# Side-chain substitutions in a minibinder against a DUF4279 protein

The target is a DUF4279 domain-containing protein from Bacillaceae.

Target sequence: MIIFFMNQFKSILELNNIEERNMDHTSVMTYFEIKGDNFPIEYVTKLLEINPTNSYIKGEEIITTRKRKIIPIKRRYRTYTSWKLSTNYIETLDANKQAKEIIGSLLSKVNELIAIKRIYECEFVLMQVPIIENGCCSGIWYDQDVINFCSKIEASIEIDLFANPYESDWDLDD

Starting minibinder: MRRRRRSHLTIKVYNEDGKLKIEISHGDDSYIFSSEENDPTIRILFTSRGIKVTIYYDDKPYVIEFPN

This is the structural model for those sequences.
């Protein structure tokens, strides 16, 4: 229990303070997103029976709450409404398992998701963000469970991969 | 000093005319795979030379490459 919360808190802090708290191993964050112009977040939450990890409404001002040396002068606003169910960054080489965990929460709600998409003209995205350390990547694969789920609700799968630099002997050959 | 490398891949999965379509996009390049009866699986390999996507369908591989 406490170990789980400490791991989540550490991952959040590492995103906010990269210089001091880099992860030593490859990590992946995965989220499912409902995005659109104007769907009611509270209605979607009730229909799916799932609390979002993060949400915002189109037109909502993006507010910077941190002290920074460089502060944006222009006000910025959300360009779409978003409902997200996300993991933290978790150290793993198995992105498929993490995708299936997110999808597992949604499997009983396919009809509800189809209705939301039809009524509000929403788009669905399954996003994976791997951060590769030390060149450690075995590749990503998606099995039939993931493909079938995305097909049923017409979700896009997006992968936004970052590979951090590392020392390698083969980079020194010239 | 080497920089952080970023790669972005989009896979759209949808049904059209009773067929499963998989549209794979990277940058300006896009490919469409059409599945008739069986559901495919997808493997993605990120290398120093680019992205290799393998669609496995009916025990055969179909390879798409996005070079750097």
């Amino acid at each position: 229990m406490i170990i789980f919360f400490m791991n989540q808190f550490k991952s959040i802090l590492e995103l906010n303070n990269i210089e001091e708290r880099n992860m030593d191993h490859t990590s992946v964050m995965t989220y499912f997103e409902i995005k659109g112009d104007n769907f009611p977040i509270e209605y979607v939450t009730k229909l799916l029976e799932i609390n979002p990890t993060n949400s915002y409404i189109k037109g909502e001002e993006i507010i910077t709450t941190r002290k920074r040396k460089i502060i944006p002068i222009k006000r910025r606003y959300r360009t779409y409404t978003s409902w997200k169910l996300s993991t933290n960054y978790i150290e793993t080489l198995d992105a498929n398992k993490q995708a299936k965990e997110i999808i597992g929460s949604l499997l009983s709600k396919v009809n509800e998701l189809i209705a939301i998409k039809r009524i509000y003209e929403c788009e669905f995205v399954l996003m994976q963000v791997p951060i590769i350390e030390n060149g450690c990547c075995s590749g990503i694969w998606y099995d039939q469970d993931v493909i079938n789920f995305c097909s049923k609700i017409e979700a896009s799968i997006e992968i936004d991969l970052f590979a951090n630099p590392y020392e390698s002997d083969w980079d020194l050959d010239d | 000093m080497r920089r952080r490398r970023r790669s972005h891949l989009t896979i759209k999965v949808y049904n059209e005319d009773g067929k499963l379509k998989i549209e794979i996009s990277h940058g300006d390049d896009s490919y469409i795979f059409s599945s008739e009866e069986n559901d495919p699986t997808i493997r993605i390999l990120f290398t120093s030379r680019g992205i290799k996507v393998t669609i496995y369908y009916d025990d055969k591989p179909y390879v798409i490459e996005f070079p750097n």

Every structure and every conclusion about binding presented here comes from computational prediction rather than measurement.

(1) The binder mutant R3->E + H8->M gives a large predicted loss against the starting design, which remains the reference. H8, on the binder's first strand, hydrogen-bonds to the target's E158 and D160, whereas methionine merely rests against D160. Position 3, in the leading loop, only grazes the target either way. Losing a polar partner for two carboxylates, while adding negative charge near an acidic surface, plausibly explains the result.

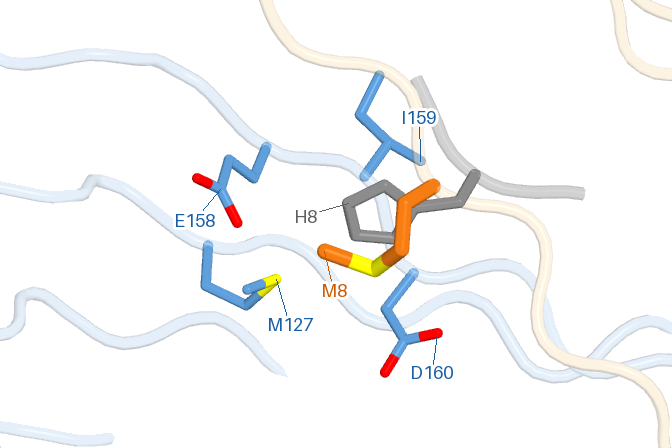
H8->M near target M127, E158, I159 and D160, with the old side chain in gray, the new one in orange and target residues in blue. These views use one predicted model apiece and draw its polar contacts as dashes; some don't hold up in repeat predictions, and the text doesn't count them.

(2) K12->L + T41->W is computed to be strongly unfavorable and is discarded. The mutant has no reliable docking position. In the reference, binder K12 hardly reaches target S156, while T41, on the fourth strand, lies against target D143. Tryptophan may be too bulky there, although the two substitutions cannot be separated.

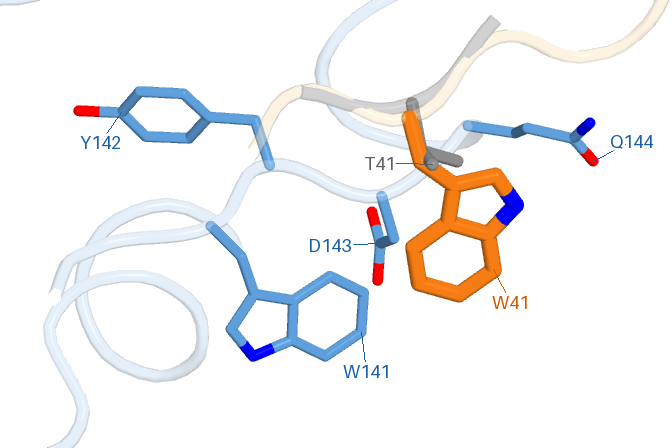
T41->W beside target W141, Y142, D143 and Q144, with the mutant laid onto the reference pose.

(3) R2->K + S7->Y yields a predicted gain and becomes the reference. Binder Y7 keeps the serine's backbone hydrogen bond to target L161 and adds nonpolar contact with that leucine. K2 settles against target P165, which the arginine only brushed. Binder F46 also gains contact with target I140, while H8 gives up D160 and bonds to the backbone of target I159. Better coverage of nonpolar surface is a likely source of the pair's benefit.

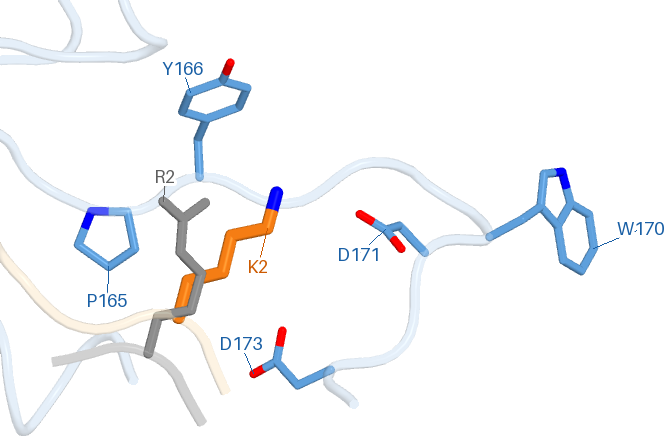
R2->K near target P165, Y166, W170, D171 and D173.

(4) R4->Q + T10->I + V13->L is computed to be favorable, and all three substitutions pass into the new reference. At binder position 13, valine touched target C150 and S151; the longer leucine also reaches I147 and I157, apparently filling the space between a helix and a strand. Binder I10 lies against target E158, as threonine did. Q4 leaves target F162 for P165 and takes over the backbone bond to A163 from binder R5. Binder R3 now meets target I131 and forms a salt bridge with E133, while R6 loses its bridge to D160. The credit belongs to the three together.

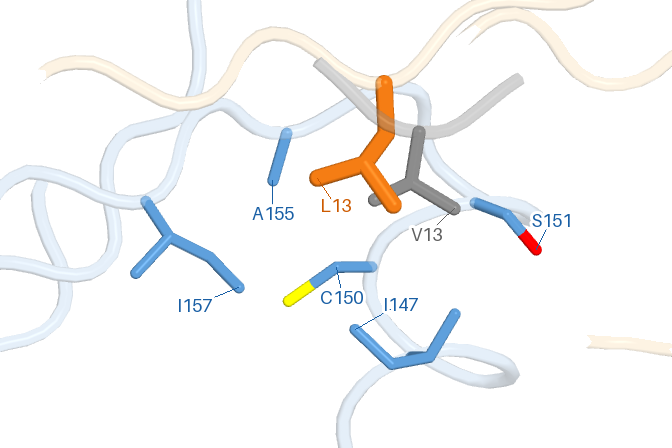
V13->L among target I147, C150, S151, A155 and I157.

(5) A large predicted loss follows N38->D + R43->P, and neither is kept. Binder R43 lay against target W141, but proline makes no lasting contact, and D38, in a loop, barely reaches target Q144. The binder shifts, losing the contacts of R3 and the backbone bond of Q4. Proline lacks an amide hydrogen and may distort the fourth strand between I42 and I44, both of which pair with the target's backbone.

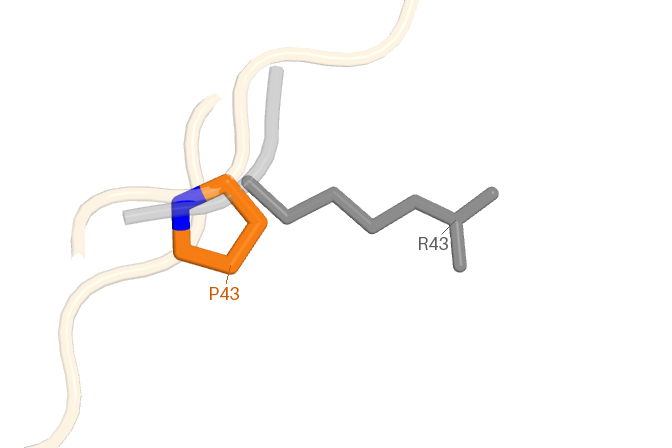
R43->P with the reference binder laid onto the mutant's pose, where no target residue is near enough to be drawn.

(6) R5->Q + D29->Q is computed to be neutral, so the reference stands. Binder R5 had a salt bridge to target D160 and contact with F162; glutamine instead makes a backbone bond to A163. Position 29, on the third strand, stays clear of the target. The hydrogen bond from binder S48 to target D171 also disappears, so both it and the salt bridge seem dispensable.

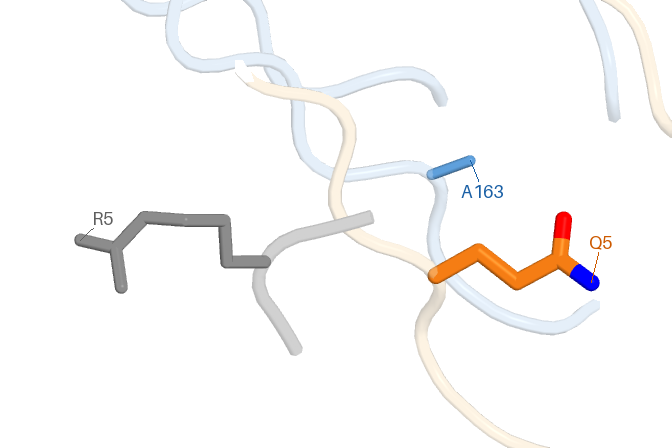
R5->Q near target A163, with the reference binder laid onto the mutant's pose.

(7) L9->R + L13->V + R43->E is rejected with a large predicted loss. No dependable complex is obtained. Valine at binder position 13 was compatible with docking earlier, which directs suspicion to the other substitutions. Arginine puts a charge where binder L9 pairs with the backbone of the hydrophobic target residue I159, and glutamate reverses the charge beside target W141.

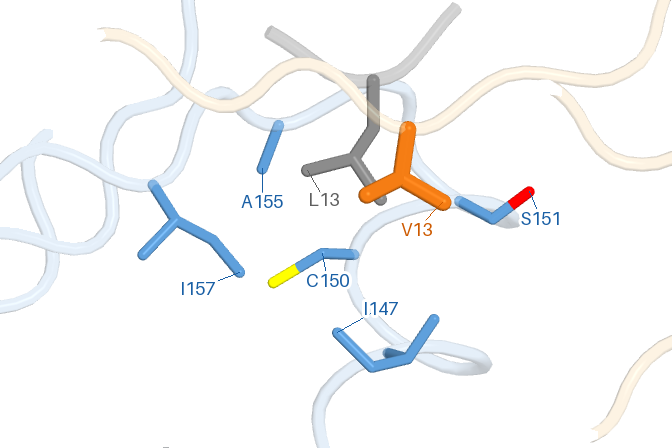
L13->V among target I147, C150, S151, A155 and I157.

(8) With M1->H + R6->V + T47->H, predicted binding is essentially unchanged, and the reference is retained. Binder V6 preserves the backbone bond and side-chain contact with target L161, exchanging W170 for A163. H47 reaches target F4 and F5, while H1 loses the methionine's faint contacts. Position 6 appears to matter more for its backbone than for its charge.

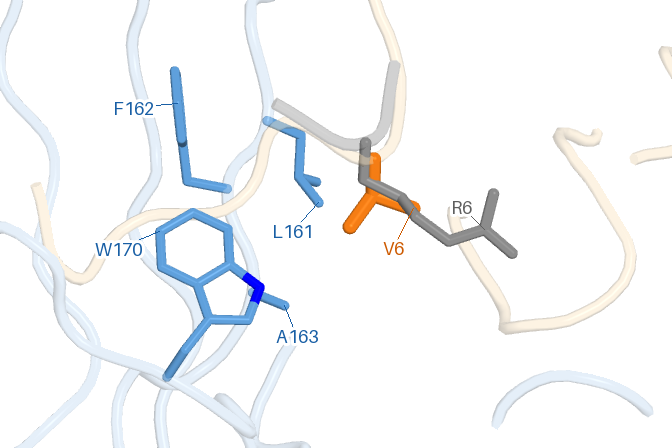
R6->V beside target L161, F162, A163 and W170.

(9) Y14->R + P40->A is computed to be highly unfavorable and is dropped. In the reference, binder Y14 lies against target E154, and the loop residue P40 against I147. The mutant docks differently, with R14 at target C137 and A40 bonded to the backbone of L161. Losing the two rings may weaken the original arrangement, but contacts in a different pose cannot show which mattered.

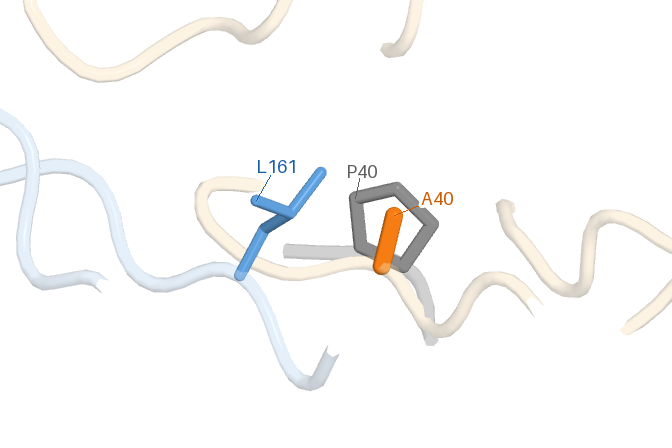
P40->A near target L161, with the reference binder laid onto the mutant's pose.

(10) Y7->R + S48->L brings a large predicted loss and is not adopted. Binder R7 keeps the backbone bond to target L161 and contact with W170, but loses the tyrosine's side-chain contact with L161. In the loop after the fourth strand, L48 touches target D169 and W170 and no longer bonds to D171. The contacts of binder R3 and the backbone bond of Q4 vanish too. Since the D171 bond was expendable in mutant 6, the missing aromatic ring is the likelier cause.

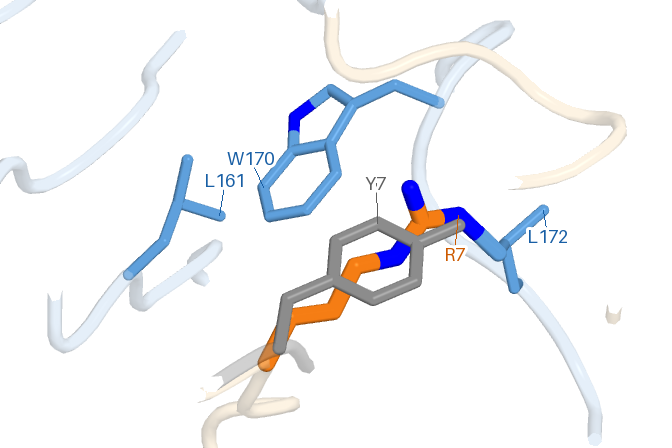
Y7->R near target L161, W170 and L172, with the reference binder laid onto the mutant's pose.

(11) For K12->L + R49->T the computed effect is strongly unfavorable, leaving the reference in place. Binder L12 sits more closely against target S156 than lysine did, but T49 loses the arginine's salt bridge to target D171. Binder Y7 also parts from target W170, although F46 gains a backbone bond to S138. Removing two positive charges may be costly against this acidic target; the contacts alone do not explain so large an effect.

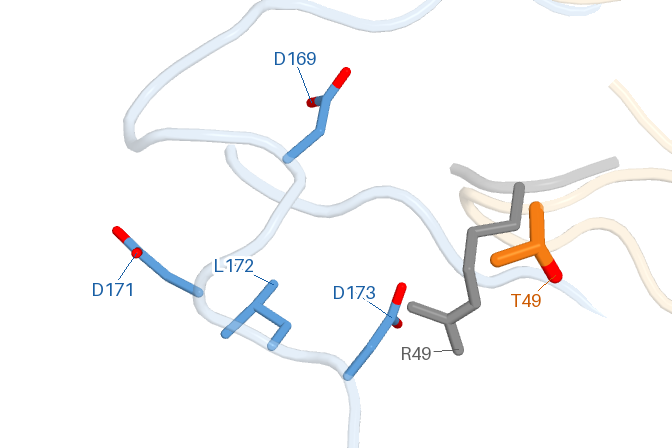
R49->T near target D169, D171, L172 and D173.

(12) K12->G + L13->E produces a large predicted loss and is set aside. The binder's placement becomes uncertain. Glutamate would bury a charge in the largely nonpolar site that binder L13 fills, between target I147, C150, S151 and I157. Glycine at the neighboring position removes little contact but could destabilize the strand.

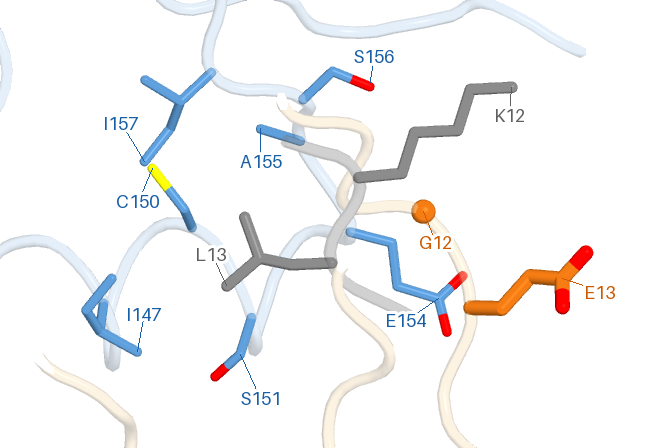
K12->G + L13->E near target I147, C150, S151, S156 and I157, with the mutant laid onto the reference pose.

(13) K2->N + L9->G + L13->Y is computed to be very unfavorable and is not carried forward. Here too, no trustworthy pose emerges. Binder K2 has only marginal contacts in the reference, so the strand substitutions are the more probable causes. Glycine could loosen the pairing with target I159, and tyrosine may overfill the site beside target I147 and C150.

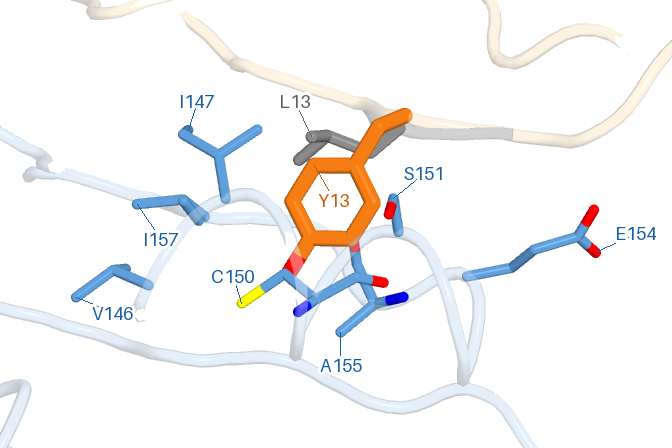
L13->Y among target V146, I147, C150, S151 and I157, with the mutant laid onto the reference pose.

(14) R5->A + T41->R is discarded after a large predicted loss. Binder T41 lay against target D143 and Q144, yet arginine finds no steady partner, despite its charge being complementary to the aspartate. A5 touches target F162 and A163 but has no salt bridge, and the binder shifts. Mutant 6 tolerated losing that bridge, and mutant 2 also enlarged position 41, which suggests that this position needs a compact residue.

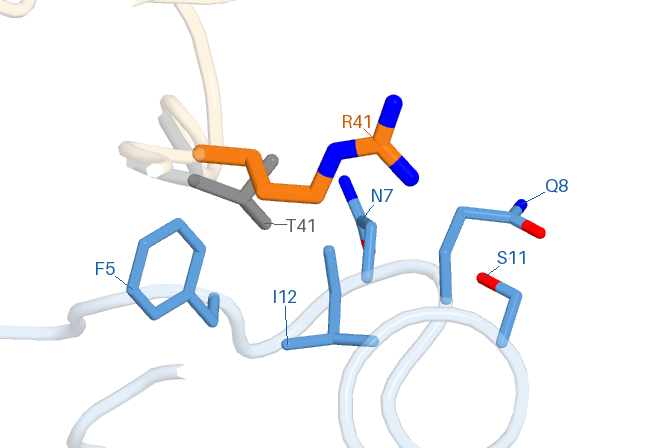
T41->R near target F5, N7, Q8, S11 and I12, with the reference binder laid onto the mutant's pose.

(15) D39->S + T47->W makes no appreciable predicted difference, and the reference is unchanged. Binder S39 preserves both hydrogen bonds of the aspartate, to target Q144 through its backbone and to N148, so a small polar residue seems sufficient in this loop. W47 adds contact with target C137. The salt bridge from binder R49 to target D171 is lost, which argues against blaming that bridge alone for mutant 11.

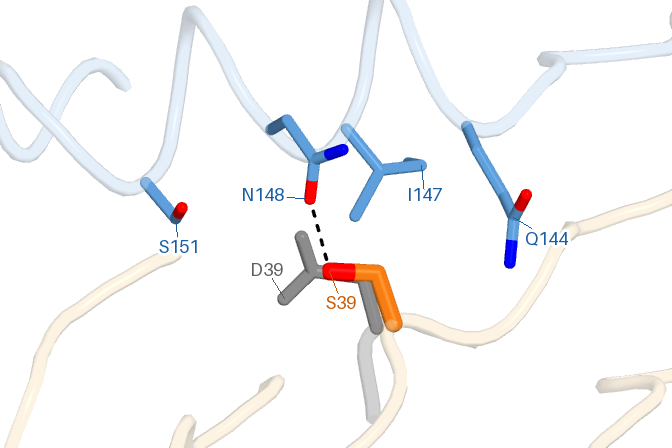
D39->S beside target Q144, I147, N148 and S151.

(16) R5->I + I44->Y is computed to be markedly unfavorable and is not retained. Binder Y44 keeps the backbone bond to target I140 and contact with Y142, and adds side-chain contacts with I140 and I159. I5 trades the salt bridge to target D160 for a backbone bond to A163, while binder R3 loses target I131 and E133. Glutamine made the same trade at position 5 harmlessly, so the tyrosine may crowd the interface despite touching more of it, though isoleucine could also contribute.

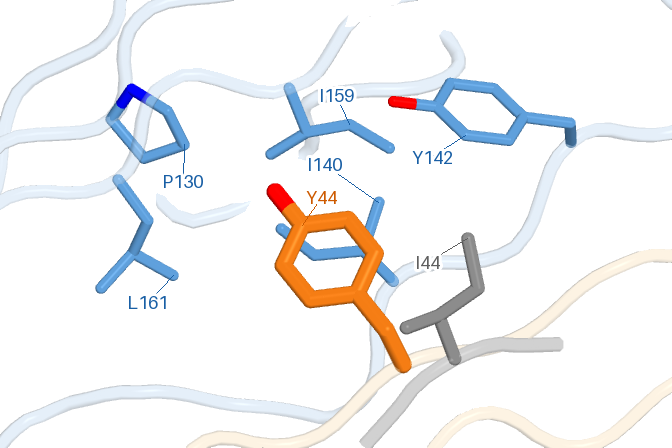
I44->Y among target P130, I140, Y142, I159 and L161.

(17) R6->K + L20->H + I44->V is computed to be about neutral and does not replace the reference. Binder K6 retains the backbone bond to target L161 and contact with W170. On the second strand, H20 only skims target S151, which leucine lay against. V44 keeps its backbone bond to target I140 and touches I159 in place of Y142, suggesting that a smaller aliphatic residue fits here.

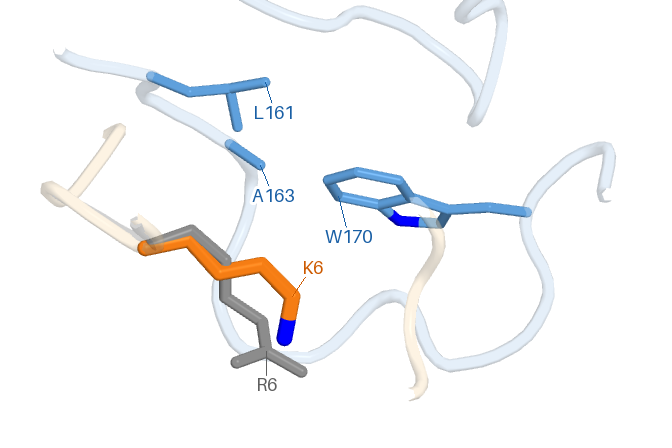
R6->K beside target L161, A163 and W170.

The best design is mutant 4, carrying R2->K + R4->Q + S7->Y + T10->I + V13->L. It has a confidently modelled interface and represents a large predicted gain over the start.

Final sequence: MKRQRRYHLIIKLYNEDGKLKIEISHGDDSYIFSSEENDPTIRILFTSRGIKVTIYYDDKPYVIEFPN

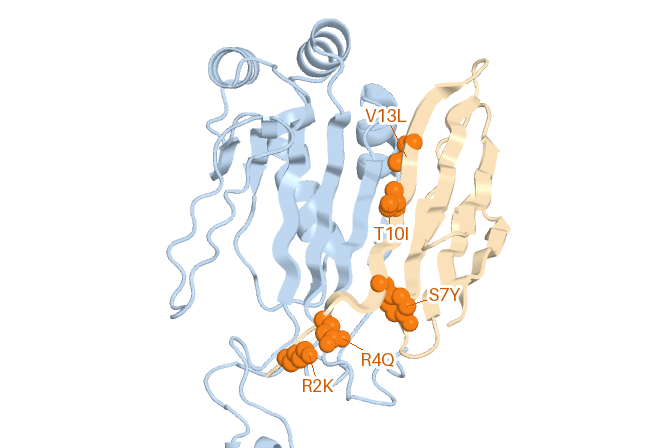
The whole final complex, with the target in pale blue, the binder in pale orange and side chains that differ from the start as orange spheres.

The predictions favor a binder that pairs two strands with the target's backbone: binder positions 4 to 11 along target I157 to A163, and positions 42 and 44 with target Y142 and I140. Around this frame they favor nonpolar side chains of fitting size, namely leucine at binder position 13 against target I147, C150 and I157, tyrosine at 7 against L161 and W170, and isoleucine or valine at 44. L9, I11, I42 and F46, present in every well-ranked design, supply further nonpolar residues at the interface.

Among polar and loop positions, the predictions support histidine at binder position 8 beside target E158, a compact residue at 41 and a small hydrogen-bonding one at 39. Binder R3, K12, Y14, P40 and R43 are best kept, while positions 5, 6 and 47 accept some variety. The substitutions to avoid are glycine or proline in the pairing strands, charge at 9 or 13, and bulky residues at 13, 41 or 44. These preferences are inferences, since every mutant combined several substitutions.